A nanobody against a DUF1905 domain-containing protein from Rheinheimera

The nanobody covers a patch of the Rheinheimera DUF1905 domain-containing protein where several strands meet their neighbouring loops. The surface mixes exposed aromatic and aliphatic side chains with positively charged ones. Every structure and binding outcome described here is predicted, not measured.

Target sequence, possibly one domain of the protein: MAQSFAVRFDANLWLVPGKGGWHMLNLPLQLSAELKDKFSQQIAGWGRIRVKVQIADQHWQTSLFRDDSASVFMLPVKARVRRNLKLEVGALCQVQLTLPER

Starting nanobody: EVKLVESGGGLVQPGGSLRLSCAASGSLSRFDAVGWYRQTPGKQRDLVADIFLEIFTNYGDSVKGRFTISRDNTKNTVYLQMNSLKPEDTAVYYCYGEVVGEPPYWGQGTQVTVSS

Numbering runs sequentially along each chain, without an antibody numbering scheme. At the start, the binder's CDR2 lays F52, L53, I55 and F56 over a largely hydrophobic region that includes target V16, W22, M24, F65 and P76. Binder D50 and E98 pair with target R48, and E98 also with target R50. Binder L47 and N58 rest on target W46. This is the first working design, and each variant is built from and compared with the working design of the moment.

The first variant makes the binder replacements D50N, F56L and Y59V, and is far inferior by the score. No reliable pose emerges. Asparagine cannot keep D50's salt bridge to target R48, and leucine offers less surface than the ring that lay on target V16, M24 and F65. Either loss could matter. Binder Y59 had no steady contact.

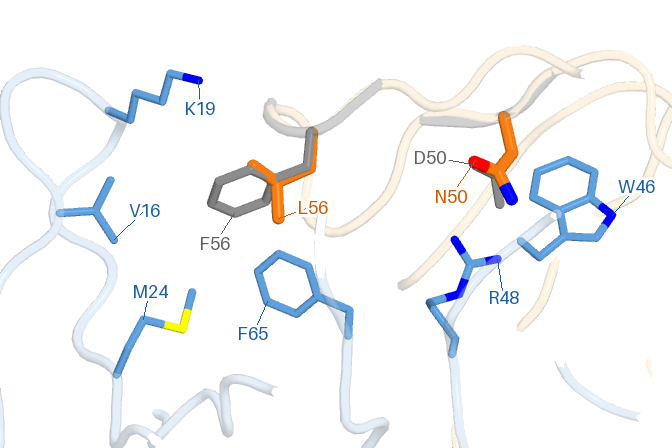
F56L and D50N on the earlier pose near target V16, M24, W46, R48 and F65, with old side chains gray, new ones orange and target residues blue. These views use one predicted model apiece and draw its polar contacts as dashes; the discussion ignores those that don't recur across predictions.

D32E, I55T and V100I together are superior by the score. In CDR1, binder D32 had no steady partner, whereas the longer glutamate forms a salt bridge with target R50 and hydrogen bonds to target T62 and S63. Binder T55 stays against target K19 but leaves W22. In CDR3, I100 keeps target Q61 and trades T62 for R50. The glutamate's contacts are the most visible change, but the gain belongs to the set. This becomes the working design.

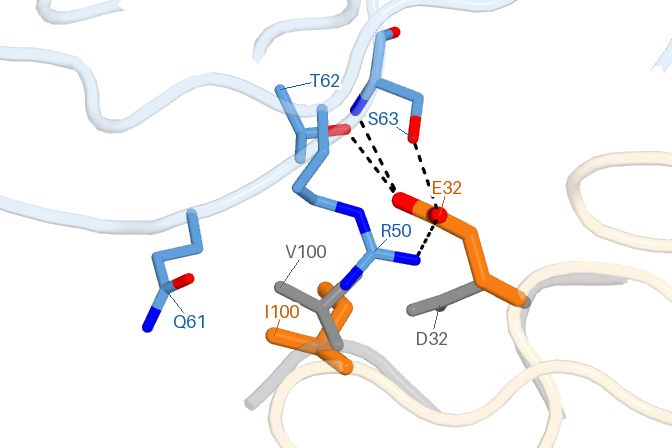
V100I and D32E with target R50, Q61, T62 and S63.

With F52D, N58Y and I100S, the variant is far inferior by the score. Its placement on the target is uncertain. Binder F52 had covered target R48, S63, F65 and P76, and aspartate would put a small charged group against that partly nonpolar surface. Tyrosine also adds bulk beside target W46, while serine reduces the side chain that met target R50 and Q61.

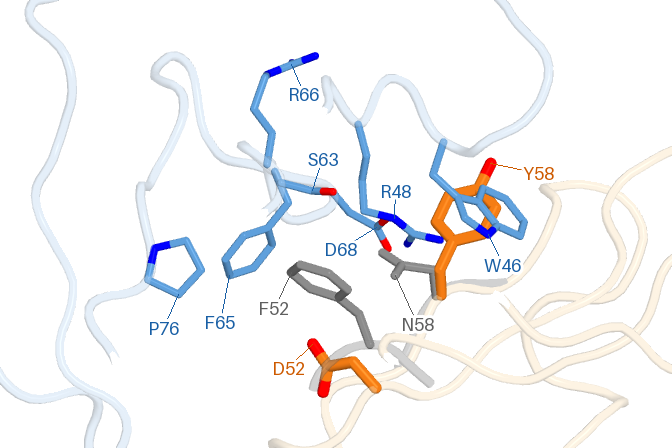
F52D and N58Y on the earlier pose near target W46, R48, F65 and P76.

E32D, T55V and I100V leave the score about level. Binder D32 gives up the glutamate's polar contacts, and V100 touches only target Q61. V55 still lies against target K19 and adds a backbone hydrogen bond to it. The glutamate is therefore dispensable in this combination. Since the variant differs from the start only by valine for isoleucine at binder position 55, a smaller residue there may explain part of the earlier gain. The working design stays.

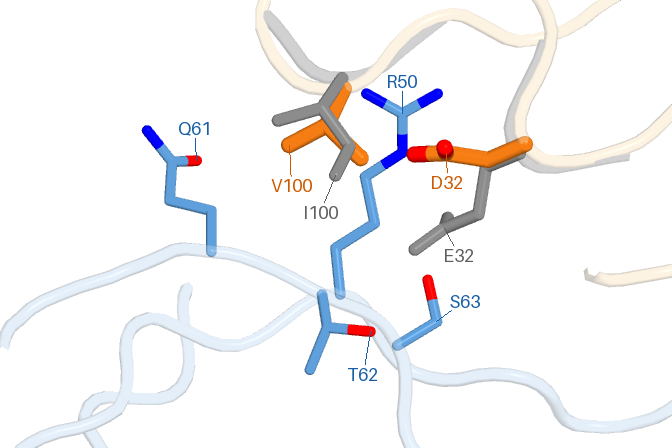
I100V and E32D with target R50, Q61, T62 and S63.

The combination E32L, F56Y and Y96L comes out far inferior by the score. It yields no trustworthy pose. Binder F56 had nestled among target V16, K19, W22, M24 and F65, where an added hydroxyl might lack room or a partner. Leucine also removes the charge facing target R50, and binder Y96, which only grazed target W46 and R48, loses its ring.

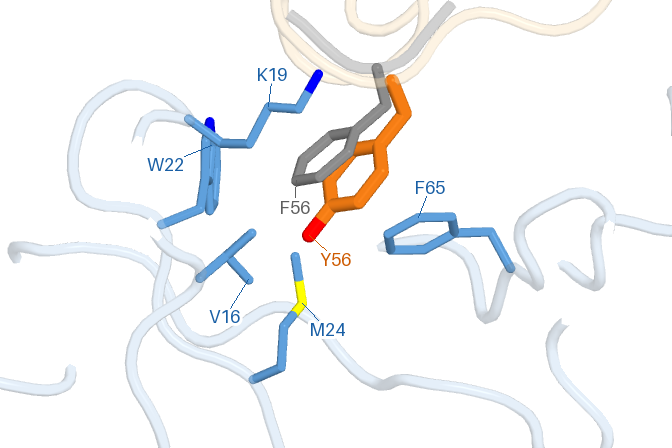
F56Y on the earlier pose among target V16, K19, W22, M24 and F65.

Next come E32D, F52I and I100V, which prove inferior by the score. The binder shifts. Its I52 keeps target R48 and F65 but misses S63 and P76, while D32 moves to target W22 and V100 to target F65. Binder L53 loses its backbone hydrogen bond to target W22. E32D and I100V were tolerated alongside T55V, so suspicion falls on F52I: a branched side chain probably cannot span what the flat ring does.

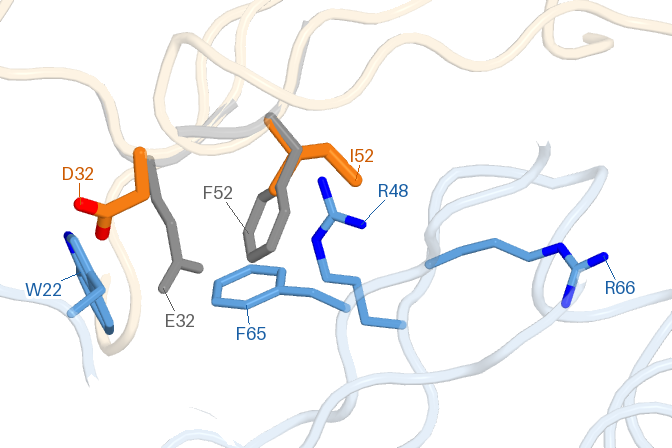
F52I and E32D with target W22, R48, F65 and R66, the old binder laid onto the new pose.

A variant carrying E32L, D50Y and I100V is far inferior by the score. It adopts a different pose. Binder Y50 lies on target G47 and F65, without the aspartate's salt bridge to R48. L32 settles on target W22, F65 and P76, and V100 on W22, P76 and K78. Removing two acids may release the binder from the arginines, and the new hydrophobic contacts do not compensate.

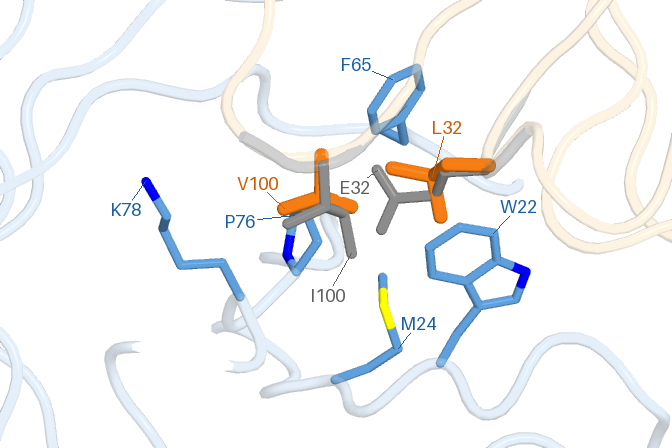
E32L and I100V with target W22, F65, P76 and K78, the old binder laid onto the new pose.

For D50G, L53F and N58L, the result is far inferior by the score. Binder G50 has no side chain to pair with target R48 and only brushes W46, which L58 still contacts. F53 adds target M24 and F65 to the leucine's W22 and P76, but loses the backbone hydrogen bond. As the pose shifts, binder F52 leaves target R48. Broader packing at one position does not rescue the set.

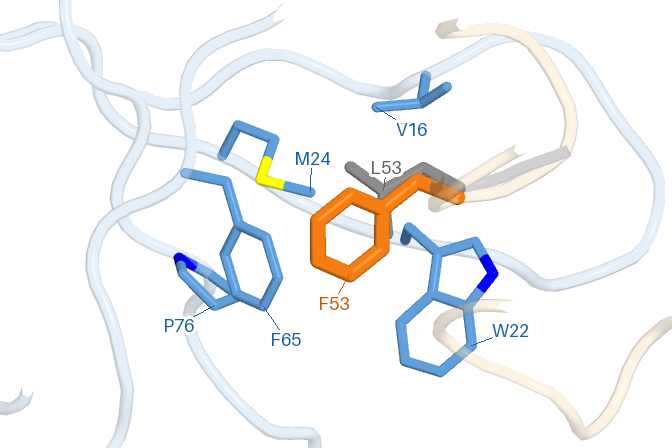
L53F with target W22, M24, F65 and P76, the old binder laid onto the new pose.

Introducing E32R, F52M and I100L gives a design far inferior by the score. Binder R32 sits on target W22 and F65, away from R50, whose like charge would be expected to repel it. Flexible M52 meets only target G47 and F65, and L100 finds no steady partner. The shifted binder also loses D50's salt bridge and L53's backbone hydrogen bond, so the disruption extends beyond the replaced residues.

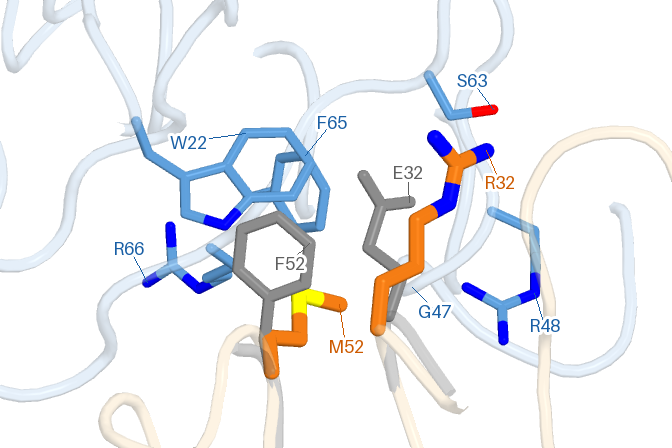
F52M and E32R with target W22, G47, R48 and F65, the old binder laid onto the new pose.

After E32D, A33S and T55V, the score is essentially unchanged. Binder A33 hardly reached target R48, and the serine hydroxyl now hydrogen bonds to it. D32 and V55 make only glancing contact with target W22 and V16, respectively. The pose shifts, with binder F52 leaving target R48 and S63 and the framework gaining hydrogen bonds to the target backbone. Gains and losses may cancel, and nothing is carried forward.

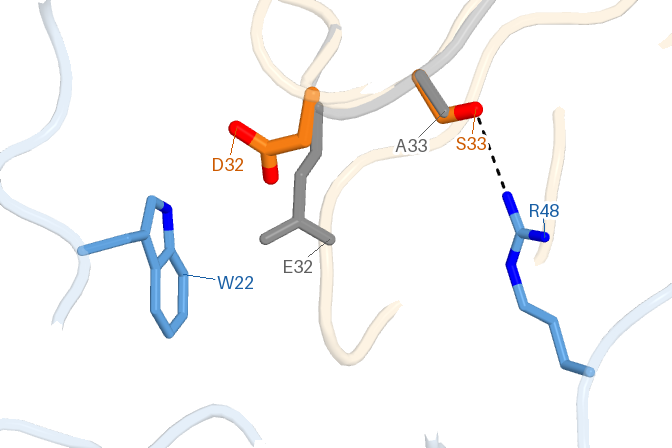
E32D and A33S with target W22 and R48, the old binder laid onto the new pose.

F52Q, N58Y and I100Y make the design far inferior by the score. The prediction settles on no dependable pose. Glutamine puts a polar amide where the binder's ring met target F65 and P76, and the tyrosines need extra space near target W46 and Q61. Both lost packing and crowding are plausible causes.

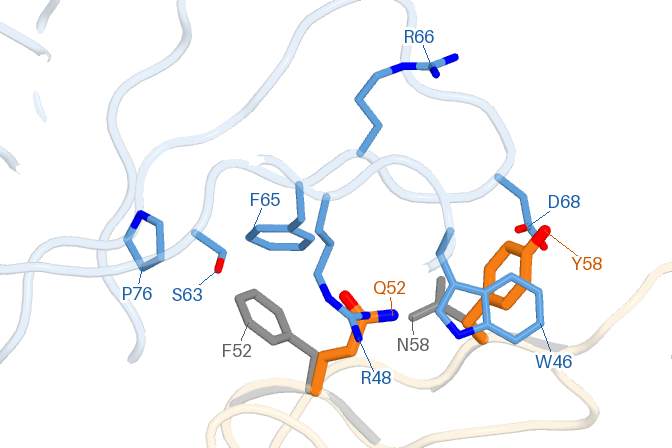
F52Q and N58Y on the earlier pose near target W46, R48, F65 and P76.

The variant with L53A, Y59G and Y96F ranks as far inferior by the score. Binder A53 still touches target W22, but loses P76 and the backbone hydrogen bond, suggesting that leucine helps seat the loop. G59 gains a backbone hydrogen bond to target D68, although glycine may loosen CDR2. Binder F96 just grazes target R48. In the shifted pose, binder E32 and F52 both lose their interactions with the target's S63 noted earlier, in whole or part.

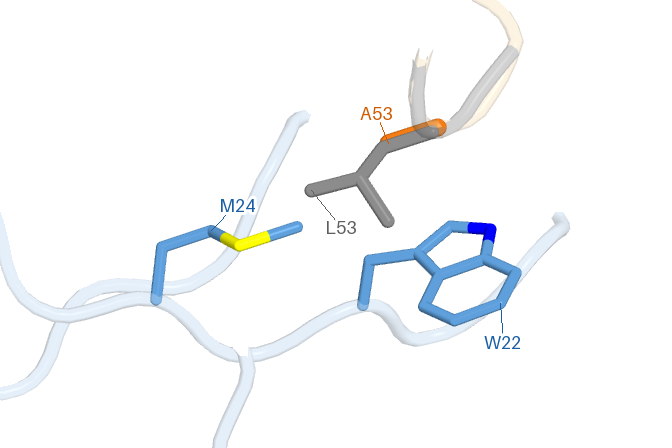
L53A with target W22 and M24, the old binder laid onto the new pose.

Combining D50S, L53Q and E98M is far inferior by the score. No convincing complex is predicted. Both binder acids that paired with target R48 are gone, and a polar glutamine replaces the leucine on target W22 and P76. The charged and hydrophobic parts of the interface change together, so their effects cannot be separated.

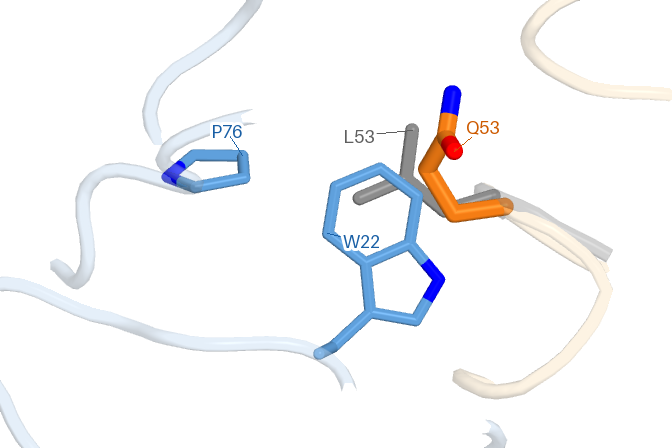
L53Q on the earlier pose beside target W22 and P76.

S29A, A33S and N58Q produce a variant that is superior by the score. Binder S33 again hydrogen bonds to target R48. Q58, one carbon longer than asparagine, keeps its place on target W46 and also reaches R48 with a hydrogen bond. Binder position 29 has no steady contact before or after, and E32 loses its hydrogen bond to target T62. Fuller bonding around R48 is a likely explanation, although A33S brought no net gain in its earlier combination. All three replacements enter the working design.

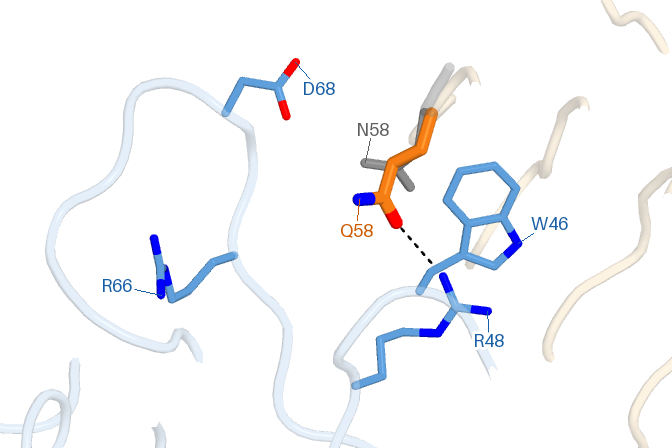
N58Q with target W46, R48, R66 and D68.

With D50W, F52Q and T55L, the outcome is far inferior by the score. The binder cannot be placed with confidence. Tryptophan removes a charge and adds bulk beside target W46 and R48, glutamine gives up the ring on target F65, and leucine enlarges the residue against target K19.

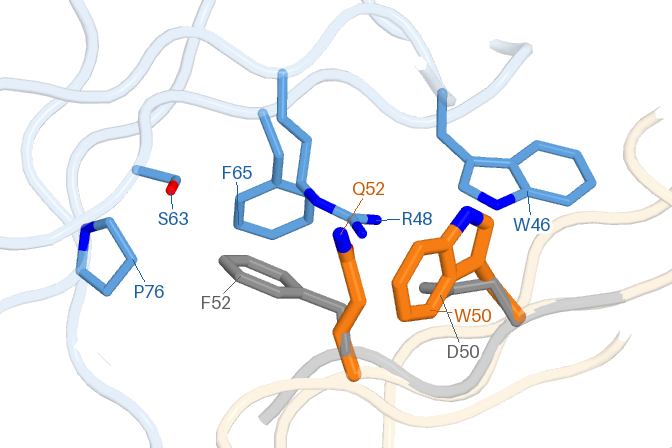
F52Q and D50W on the earlier pose near target W46, R48, F65 and P76.

The replacements S33H, L53D and F56R are far inferior by the score. Any pose is doubtful. Charges now occupy the binder positions that covered target W22 and its nonpolar neighbours, where shedding water would be costly. Histidine may also fit poorly where serine bonded to target R48.

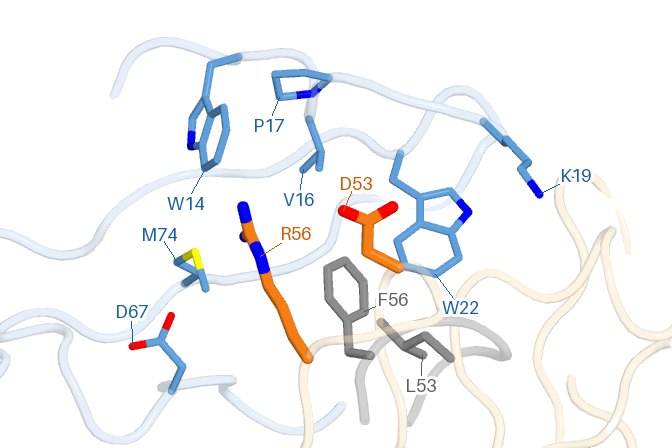
F56R and L53D with target W14, V16, K19, W22 and D67.

D50T, F52M and F56R yield a design far inferior by the score. Again the pose is unresolved. Threonine cannot form the salt bridge to target R48, and both binder rings on target F65 disappear. Arginine additionally brings positive charge near target K19.

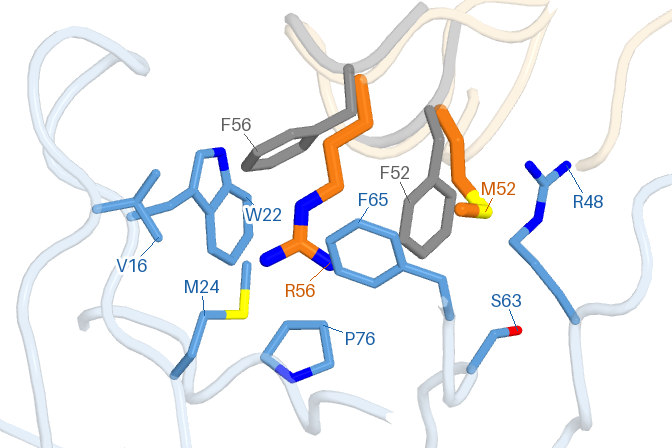
F56R and F52M on the earlier pose near target V16, W22, M24, R48 and F65.

The best design overall carries S29A, D32E, A33S, I55T, N58Q and V100I. It is far superior to the start by the score, and its predicted interface is confident.

Final nanobody: EVKLVESGGGLVQPGGSLRLSCAASGSLARFESVGWYRQTPGKQRDLVADIFLETFTQYGDSVKGRFTISRDNTKNTVYLQMNSLKPEDTAVYYCYGEVIGEPPYWGQGTQVTVSS

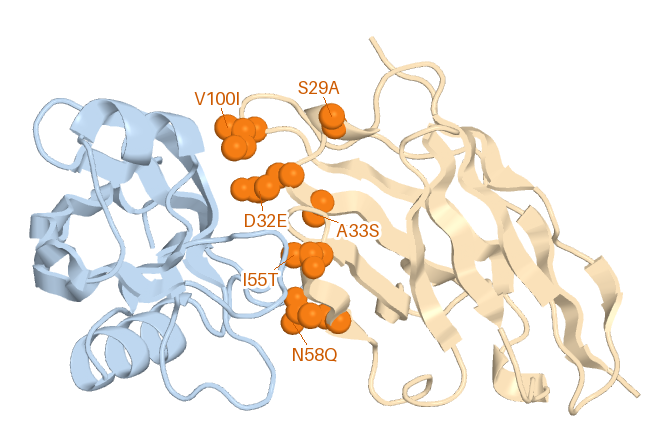
The final complex, with the target pale blue, the binder pale orange and side chains that differ from the start as orange spheres.

The predictions favor a hydrophobic CDR2 over target V16, W22, M24, F65 and P76, with phenylalanine at binder positions 52 and 56 and leucine at 53. Beside it, they favor acids and neutral hydrogen-bonding groups around target R48: binder D50 and E98 for salt bridges, and S33 and Q58 for hydrogen bonds. Target W46 is held by binder L47, D50, Q58 and Y96, and binder K64 pairs with target D68.

There is more latitude at the edges. Glutamate at binder position 32 reaches target R50 and S63, but aspartate is tolerated in some combinations, as are valine for T55 and valine for I100. The predictions argue against removing the acid at binder position 32 or 50, and against polar, charged or differently shaped residues at 52, 53 and 56. Every variant with such a change is inferior, although each also carries other replacements, so these preferences rest on recurring patterns and not on isolated tests.